Interviewer: The target is an E2 ubiquitin-conjugating enzyme: SLLPVRKLQEDPPAGVSGAPSENNIMVWNAVIFGPEGTPFEDGTFKLIVEFTEEYPNKPPTVRFVSKMFHPNVYADGSICLDILQNRWSPTYDVSSILTSIQSLLDEPNPNSPANSQAAQLYQENKREYEKRVSAIVEQSWRDS

The starting minibinder is: MTARAMFDRYARLLRKRGDEEGLAEYDKFVEEAGDDEEQLFRKFMELIDFVRRRIRRERRRRR

Modelled complex:
Amino acid sequence: SLLPVRKLQEDPPAGVSGAPSENNIMVWNAVIFGPEGTPFEDGTFKLIVEFTEEYPNKPPTVRFVSKMFHPNVYADGSICLDILQNRWSPTYDVSSILTSIQSLLDEPNPNSPANSQAAQLYQENKREYEKRVSAIVEQSWRDS
Amino acid sequence: MTARAMFDRYARLLRKRGDEEGLAEYDKFVEEAGDDEEQLFRKFMELIDFVRRRIRRERRRRR
């Protein structure tokens, strides 16, 4: 949309990127920076994107390698996101997938809880939620 | 976003944290990668790993 383009021209870029691993072009390493102005700001999160031969007709699998605390992210790093499931489109590329995941960080979906503690804090105790997220952001700078 | 833009944003984070060693490695890694997008992203990942491993070693020593 015009708004994301405007932000890219006036602010630092959205902060998502990825590339194939050296040893397997079907497995990509990716990084998402947490969105500016959110509790995830400056978080440096690594992900793995795994393609199959059915791509682009079927979505790749995507998981966080970095530790994460978010209502829609499972403990193993897998992500509950509709475009990776029933709303997949063959027109989506890695950049659009990563951008959607970045947006999810600040827009939790209450209908797809993957981490009940994060979901509960998000709804009932935003101060504590943000403290937990801040700790995860700092951890992203030190631990893989 | 381009791999170069990711590199530059990470450098701003390193600057914000006062990580002079990380910034020195940033300069070196960017020059080594040139303009190849895939190579630049790999160097970006290597820089992140370098910084994280150094911080882990420093935390271990402080115990």

Designer: The structures and binding effects here, however plausible, are computed rather than measured.

Interviewer: What does binder Arg42 to Met do? The arginine, in helix 3, touches target Glu22 and hydrogen-bonds to Pro20's backbone.

Designer: It is predicted to be tolerated, with no gain. Methionine keeps only the Glu22 contact, so the hydrogen bond seems dispensable. The parent, our best design so far, stays.

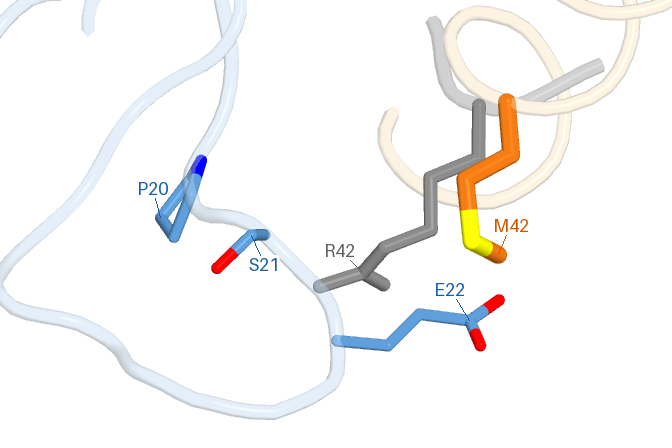
Arg42 to Met near Pro20 and Glu22, with the old side chain gray, the new one orange and target residues blue. Dashes in these pictures mark polar contacts in a single prediction; only those that persist from model to model count as bonds in the text.

Interviewer: And Arg9 to Ser? In helix 1, it touches target Phe33, pairs with Glu36 and hydrogen-bonds to the Ala14 and Gly34 backbones.

Designer: The modelled interaction gets weaker. Only the Phe33 contact survives, and binder Arg12 also loses Glu36. Serine is probably too short to reach those polar partners, and it has no charge to attract the glutamate.

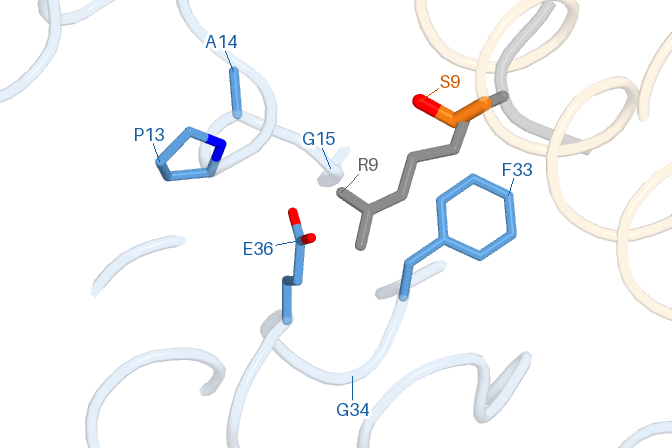
Arg9 to Ser, with target Ala14, Phe33, Gly34 and Glu36.

Interviewer: Met45, in helix 3, rests against target Lys46. What about Met45 to Trp?

Designer: That is predicted to be severely damaging. The mutant has no reliable placement on the target, so I can only guess that the rigid rings cannot fit where flexible methionine does.

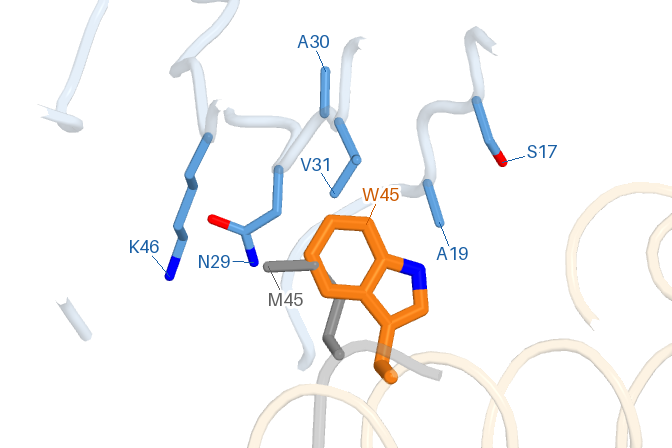
Met45 to Trp, with target Val31 and Lys46.

Interviewer: Phe41 to Gln? The ring covers the target's strands at Ser17 to Ala19 and Asn29 to Val31.

Designer: The calculation is indifferent, and the parent stays. Glutamine only grazes Ser17 to Ala19, but binder Phe44 and Met45 pick up contacts there, which may compensate.

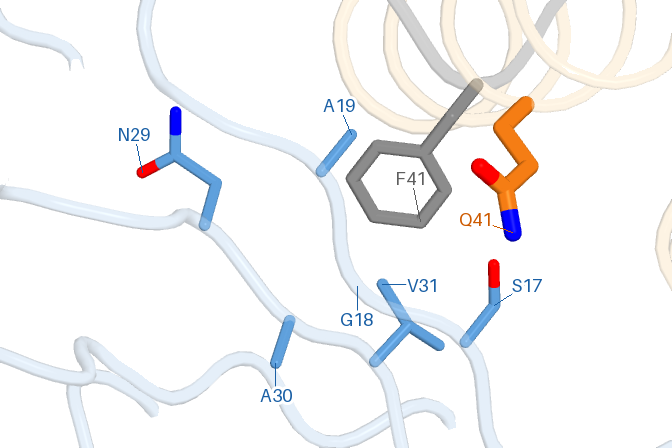
Phe41 to Gln, over target Ser17 to Ala19 and Asn29 to Val31.

Interviewer: How does Tyr10 to Val fare? The helix 1 tyrosine lies against target Phe33.

Designer: It is predicted to destabilize the complex. Valine hardly reaches Phe33, and new helix 3 contacts with target Trp141 apparently cannot make up for the lost aromatic packing.

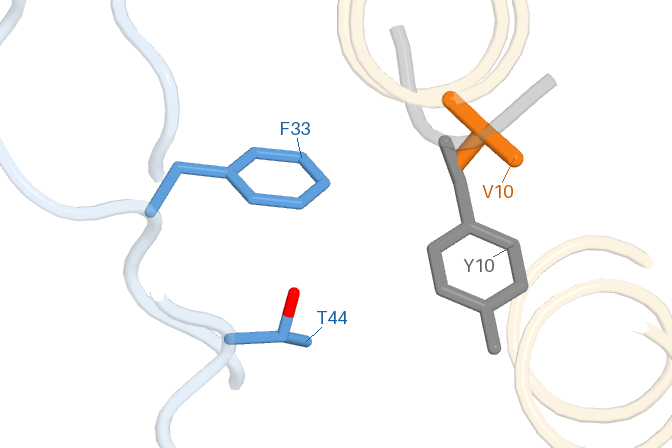
Tyr10 to Val, with target Phe33 and Thr44.

Interviewer: Take Thr2 to Glu, in the binder's opening loop, where threonine just brushes target Ser17.

Designer: The replacement is predicted to be advantageous, and this mutant becomes the parent. Glutamate brushes Ser17 just as lightly, so the contacts don't explain the gain.

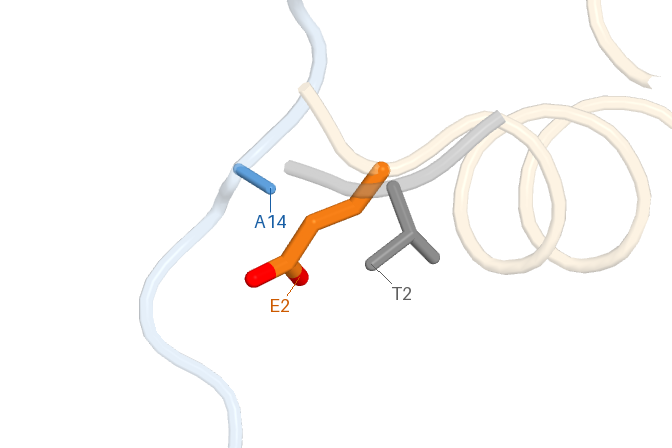
Thr2 to Glu, near target Ala14.

Interviewer: What about Phe41 to Leu, where the ring spans the target's strands?

Designer: The modelled interaction gets much weaker. Leucine skims Ser17 to Ala19 and misses Asn29 to Val31, while binder Met45 loses target Lys46. Hydrophobicity alone seems insufficient, though glutamine gives up the same strand contacts without penalty, so the explanation is incomplete.

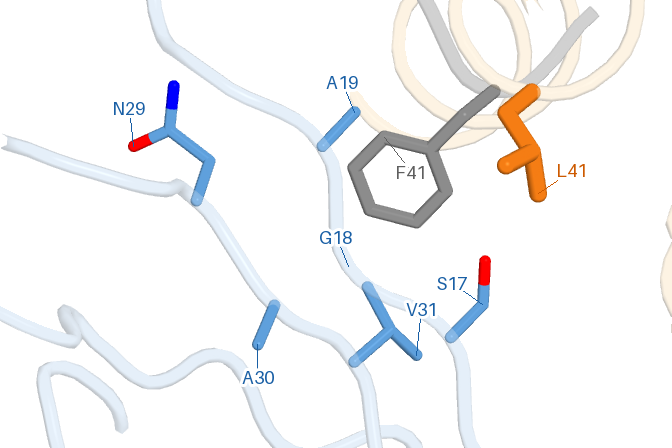
Phe41 to Leu, over target Ser17 to Ala19 and Asn29 to Val31.

Interviewer: Arg52 to Gln? This helix 3 arginine touches target Arg142, Asp143 and Ser144, and sits close to Lys46.

Designer: It is predicted to stabilize the complex and is carried forward. Glutamine hydrogen-bonds to target Lys46 and the Ser140 backbone, while binder Arg56 gains a salt bridge with Asp143. A neutral amide probably relieves the repulsion between positive charges, and its oxygen can accept a hydrogen bond from lysine.

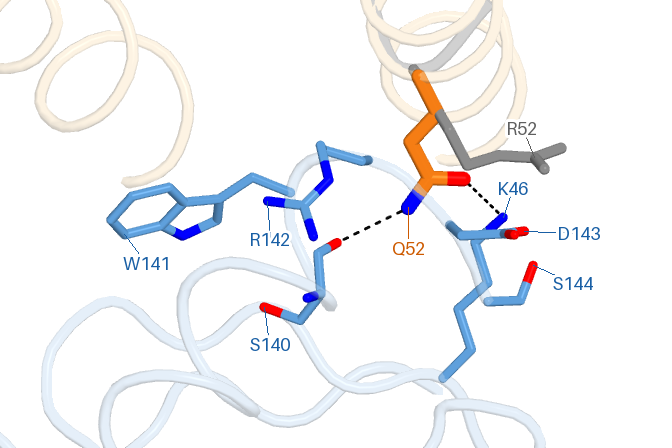
Arg52 to Gln, with target Lys46 and Ser140 to Ser144.

Interviewer: In this parent, Met1 touches target Ser17, Gly18, Trp28 and Val94. What does Met1 to Asn do?

Designer: It is tolerated in the prediction, but not adopted. Asparagine finds no lasting partner, suggesting that the terminal methionine's packing contributes little here.

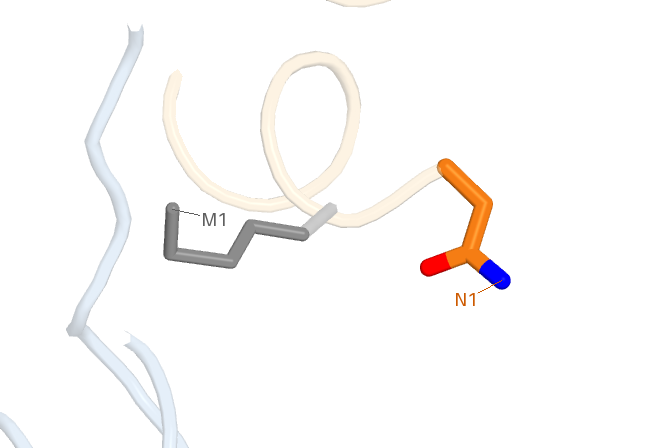
Met1 to Asn, with the old binder laid onto the new pose and no target residue close enough to draw.

Interviewer: And Arg42 to Tyr? The arginine now forms a salt bridge with target Glu22.

Designer: The modelled interaction is about as strong, so arginine stays. Tyrosine hydrogen-bonds to target Asn29 and the backbone from Ala19 to Ser21, but the salt bridge goes, as does binder Gln52's bond to Lys46. The gains and losses may cancel.

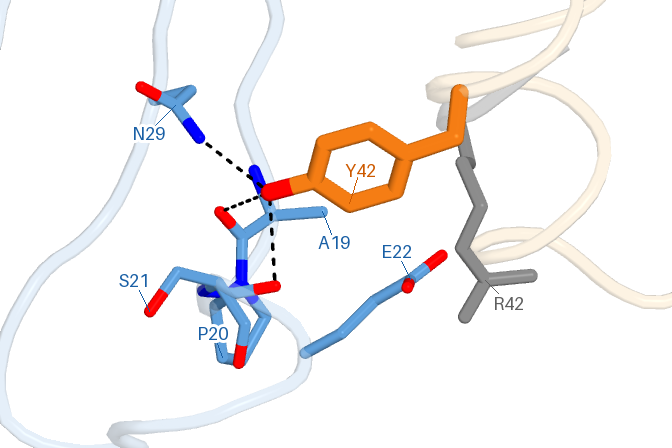
Arg42 to Tyr, with target Ala19 to Glu22 and Asn29.

Interviewer: What happens with Phe41 to Lys, replacing the ring over the target's strands?

Designer: The calculation disfavors it. Lysine makes only glancing contact with Ser17 to Ala19, and binder Phe44 and Met45 fill in as they do with glutamine. A charge may be costly on this uncharged patch, though that cannot explain leucine's larger penalty.

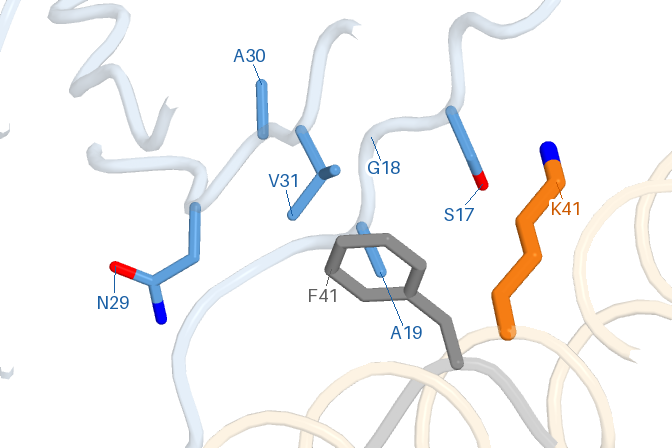
Phe41 to Lys, over target Ser17 to Ala19 and Asn29 to Val31.

Interviewer: Arg42 to Lys, at the salt bridge with target Glu22?

Designer: It is predicted to be neutral, leaving the parent in place. Lysine keeps the bridge, although methionine and tyrosine suggest that the charge is optional.

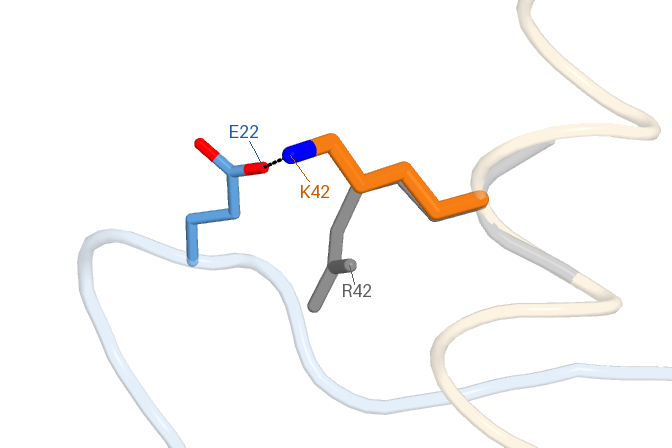
Arg42 to Lys, beside target Glu22.

Interviewer: Arg17, in helix 1, leans on target Trp141. What about Arg17 to Tyr?

Designer: The calculation shows no preference, and arginine remains. Tyrosine hydrogen-bonds to target Asp42 instead, while binder Tyr10, Leu13 and Leu14 take up Trp141, perhaps making an even trade.

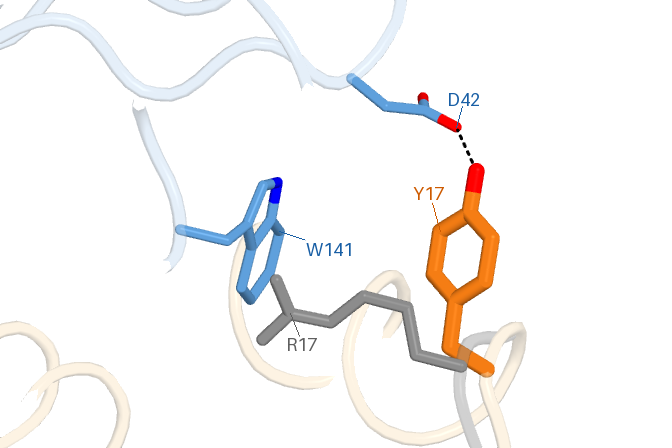
Arg17 to Tyr, with target Asp42 and Trp141.

Interviewer: Met6 to Tyr? The helix 1 methionine touches target Gly15 to Ser17, Val31 and Phe33.

Designer: That is predicted to destabilize the complex greatly. Tyrosine retains only Ser17 and Phe33. Its stiff ring may be too bulky to let the helix settle against the target.

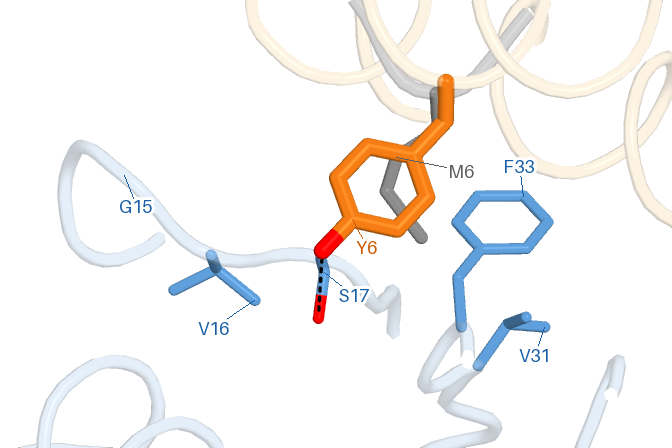
Met6 to Tyr, with target Gly15 to Ser17, Val31 and Phe33.

Interviewer: How about Glu2 to Leu, where glutamate lightly touches target Ser17?

Designer: The modelled interaction hardly changes, so glutamate stays. Leucine makes no persistent contact, suggesting that the earlier gain here does not depend on negative charge.

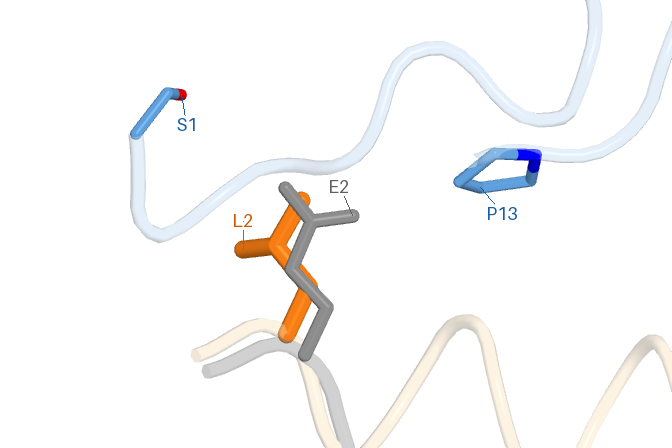
Glu2 to Leu, with target Ser1 and Pro13.

Interviewer: And Glu2 to Trp, at that same light contact with target Ser17?

Designer: It is predicted to be tolerated, without displacing the parent. Tryptophan reaches target Pro12, Pro13, Val16 and Ser95. Holding a large side chain still on a loose terminus may cost as much as those contacts return.

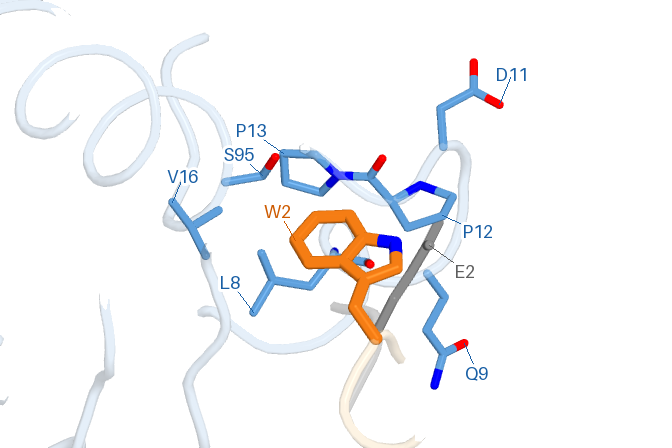
Glu2 to Trp, with target Pro12, Pro13, Val16 and Ser95.

Interviewer: Glu38 to Asp? In helix 3, the glutamate sits against target Ala19 and Pro20.

Designer: Neither is favored by the calculation, and the parent stands. Aspartate keeps those contacts and the charge, so the extra length seems unnecessary.

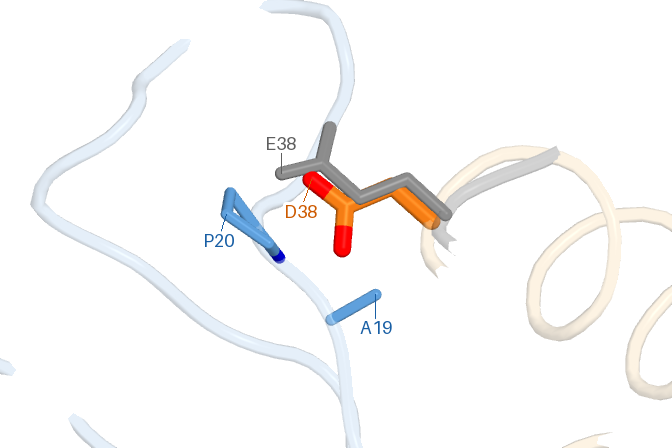
Glu38 to Asp, with target Ala19 and Pro20.

Interviewer: What does Met6 to Ala do, given methionine's contacts with target Gly15 to Ser17, Val31 and Phe33?

Designer: The modelled interaction gets stronger, and this mutant becomes the parent. Alanine only brushes target Ala14, Ser17 and Phe33, but binder Met1's backbone now hydrogen-bonds to Ser17 and Gly18, and Glu2 meets Ala14. A small residue probably lets the start of the chain approach more closely, which also fits tyrosine's penalty.

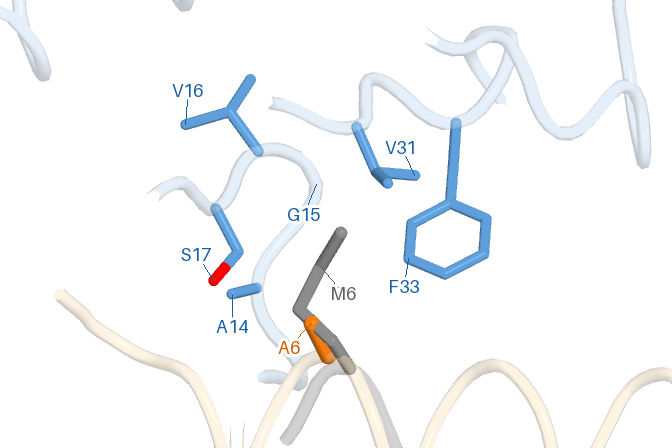
Met6 to Ala, with target Ala14 to Ser17, Val31 and Phe33.

Interviewer: And Asp19 to Leu? That binder loop residue has no regular contact with the target.

Designer: It is predicted to be damaging, so aspartate stays. Leucine finds no partner either, yet binder Tyr10 and Leu14 lose target Trp141. The effect looks indirect, perhaps through a change in loop shape that shifts helix 1.

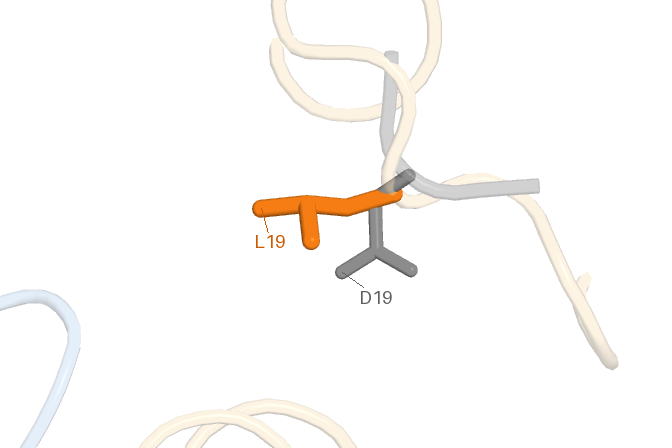
Asp19 to Leu, with no target residue close enough to draw.

Interviewer: Which design is best overall?

Designer: The one combining Thr2 to Glu, Arg52 to Gln and Met6 to Ala, which the calculation strongly favors over the start: MEARAAFDRYARLLRKRGDEEGLAEYDKFVEEAGDDEEQLFRKFMELIDFVQRRIRRERRRRR

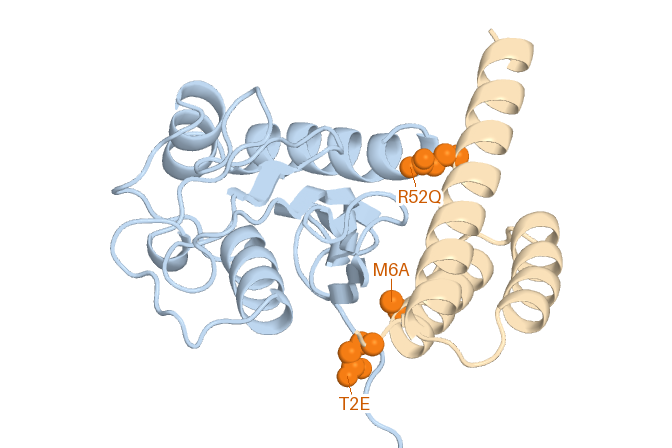
The final complex, with the target pale blue, the binder pale orange and the changed side chains as orange spheres.

Interviewer: What does this target want from a binder?

Designer: The predictions favor nonpolar cover for the target's strands and Trp141. Binder Phe41 and Phe44 lie over Val31, while Tyr10 and Leu13 reach both Phe33 and Trp141. Position 41 suits phenylalanine, although glutamine is tolerated in the starting design. Around these, they favor a long, positive Arg9, a flexible Met45, and a neutral hydrogen-bonding residue at 52 beside target Lys46, with binder Asp49 and Arg56 pairing with target Lys46 and Asp143. Position 6 does best small, and position 2 prefers glutamate to threonine, with leucine and tryptophan comparable to glutamate. Positions 1, 17, 38 and 42 accept the replacements tried.

The calculation disfavors bulky rings at 6 or 45, leucine or lysine at 41, shortening Arg9 or Tyr10, arginine at 52, and leucine in the loop at 19.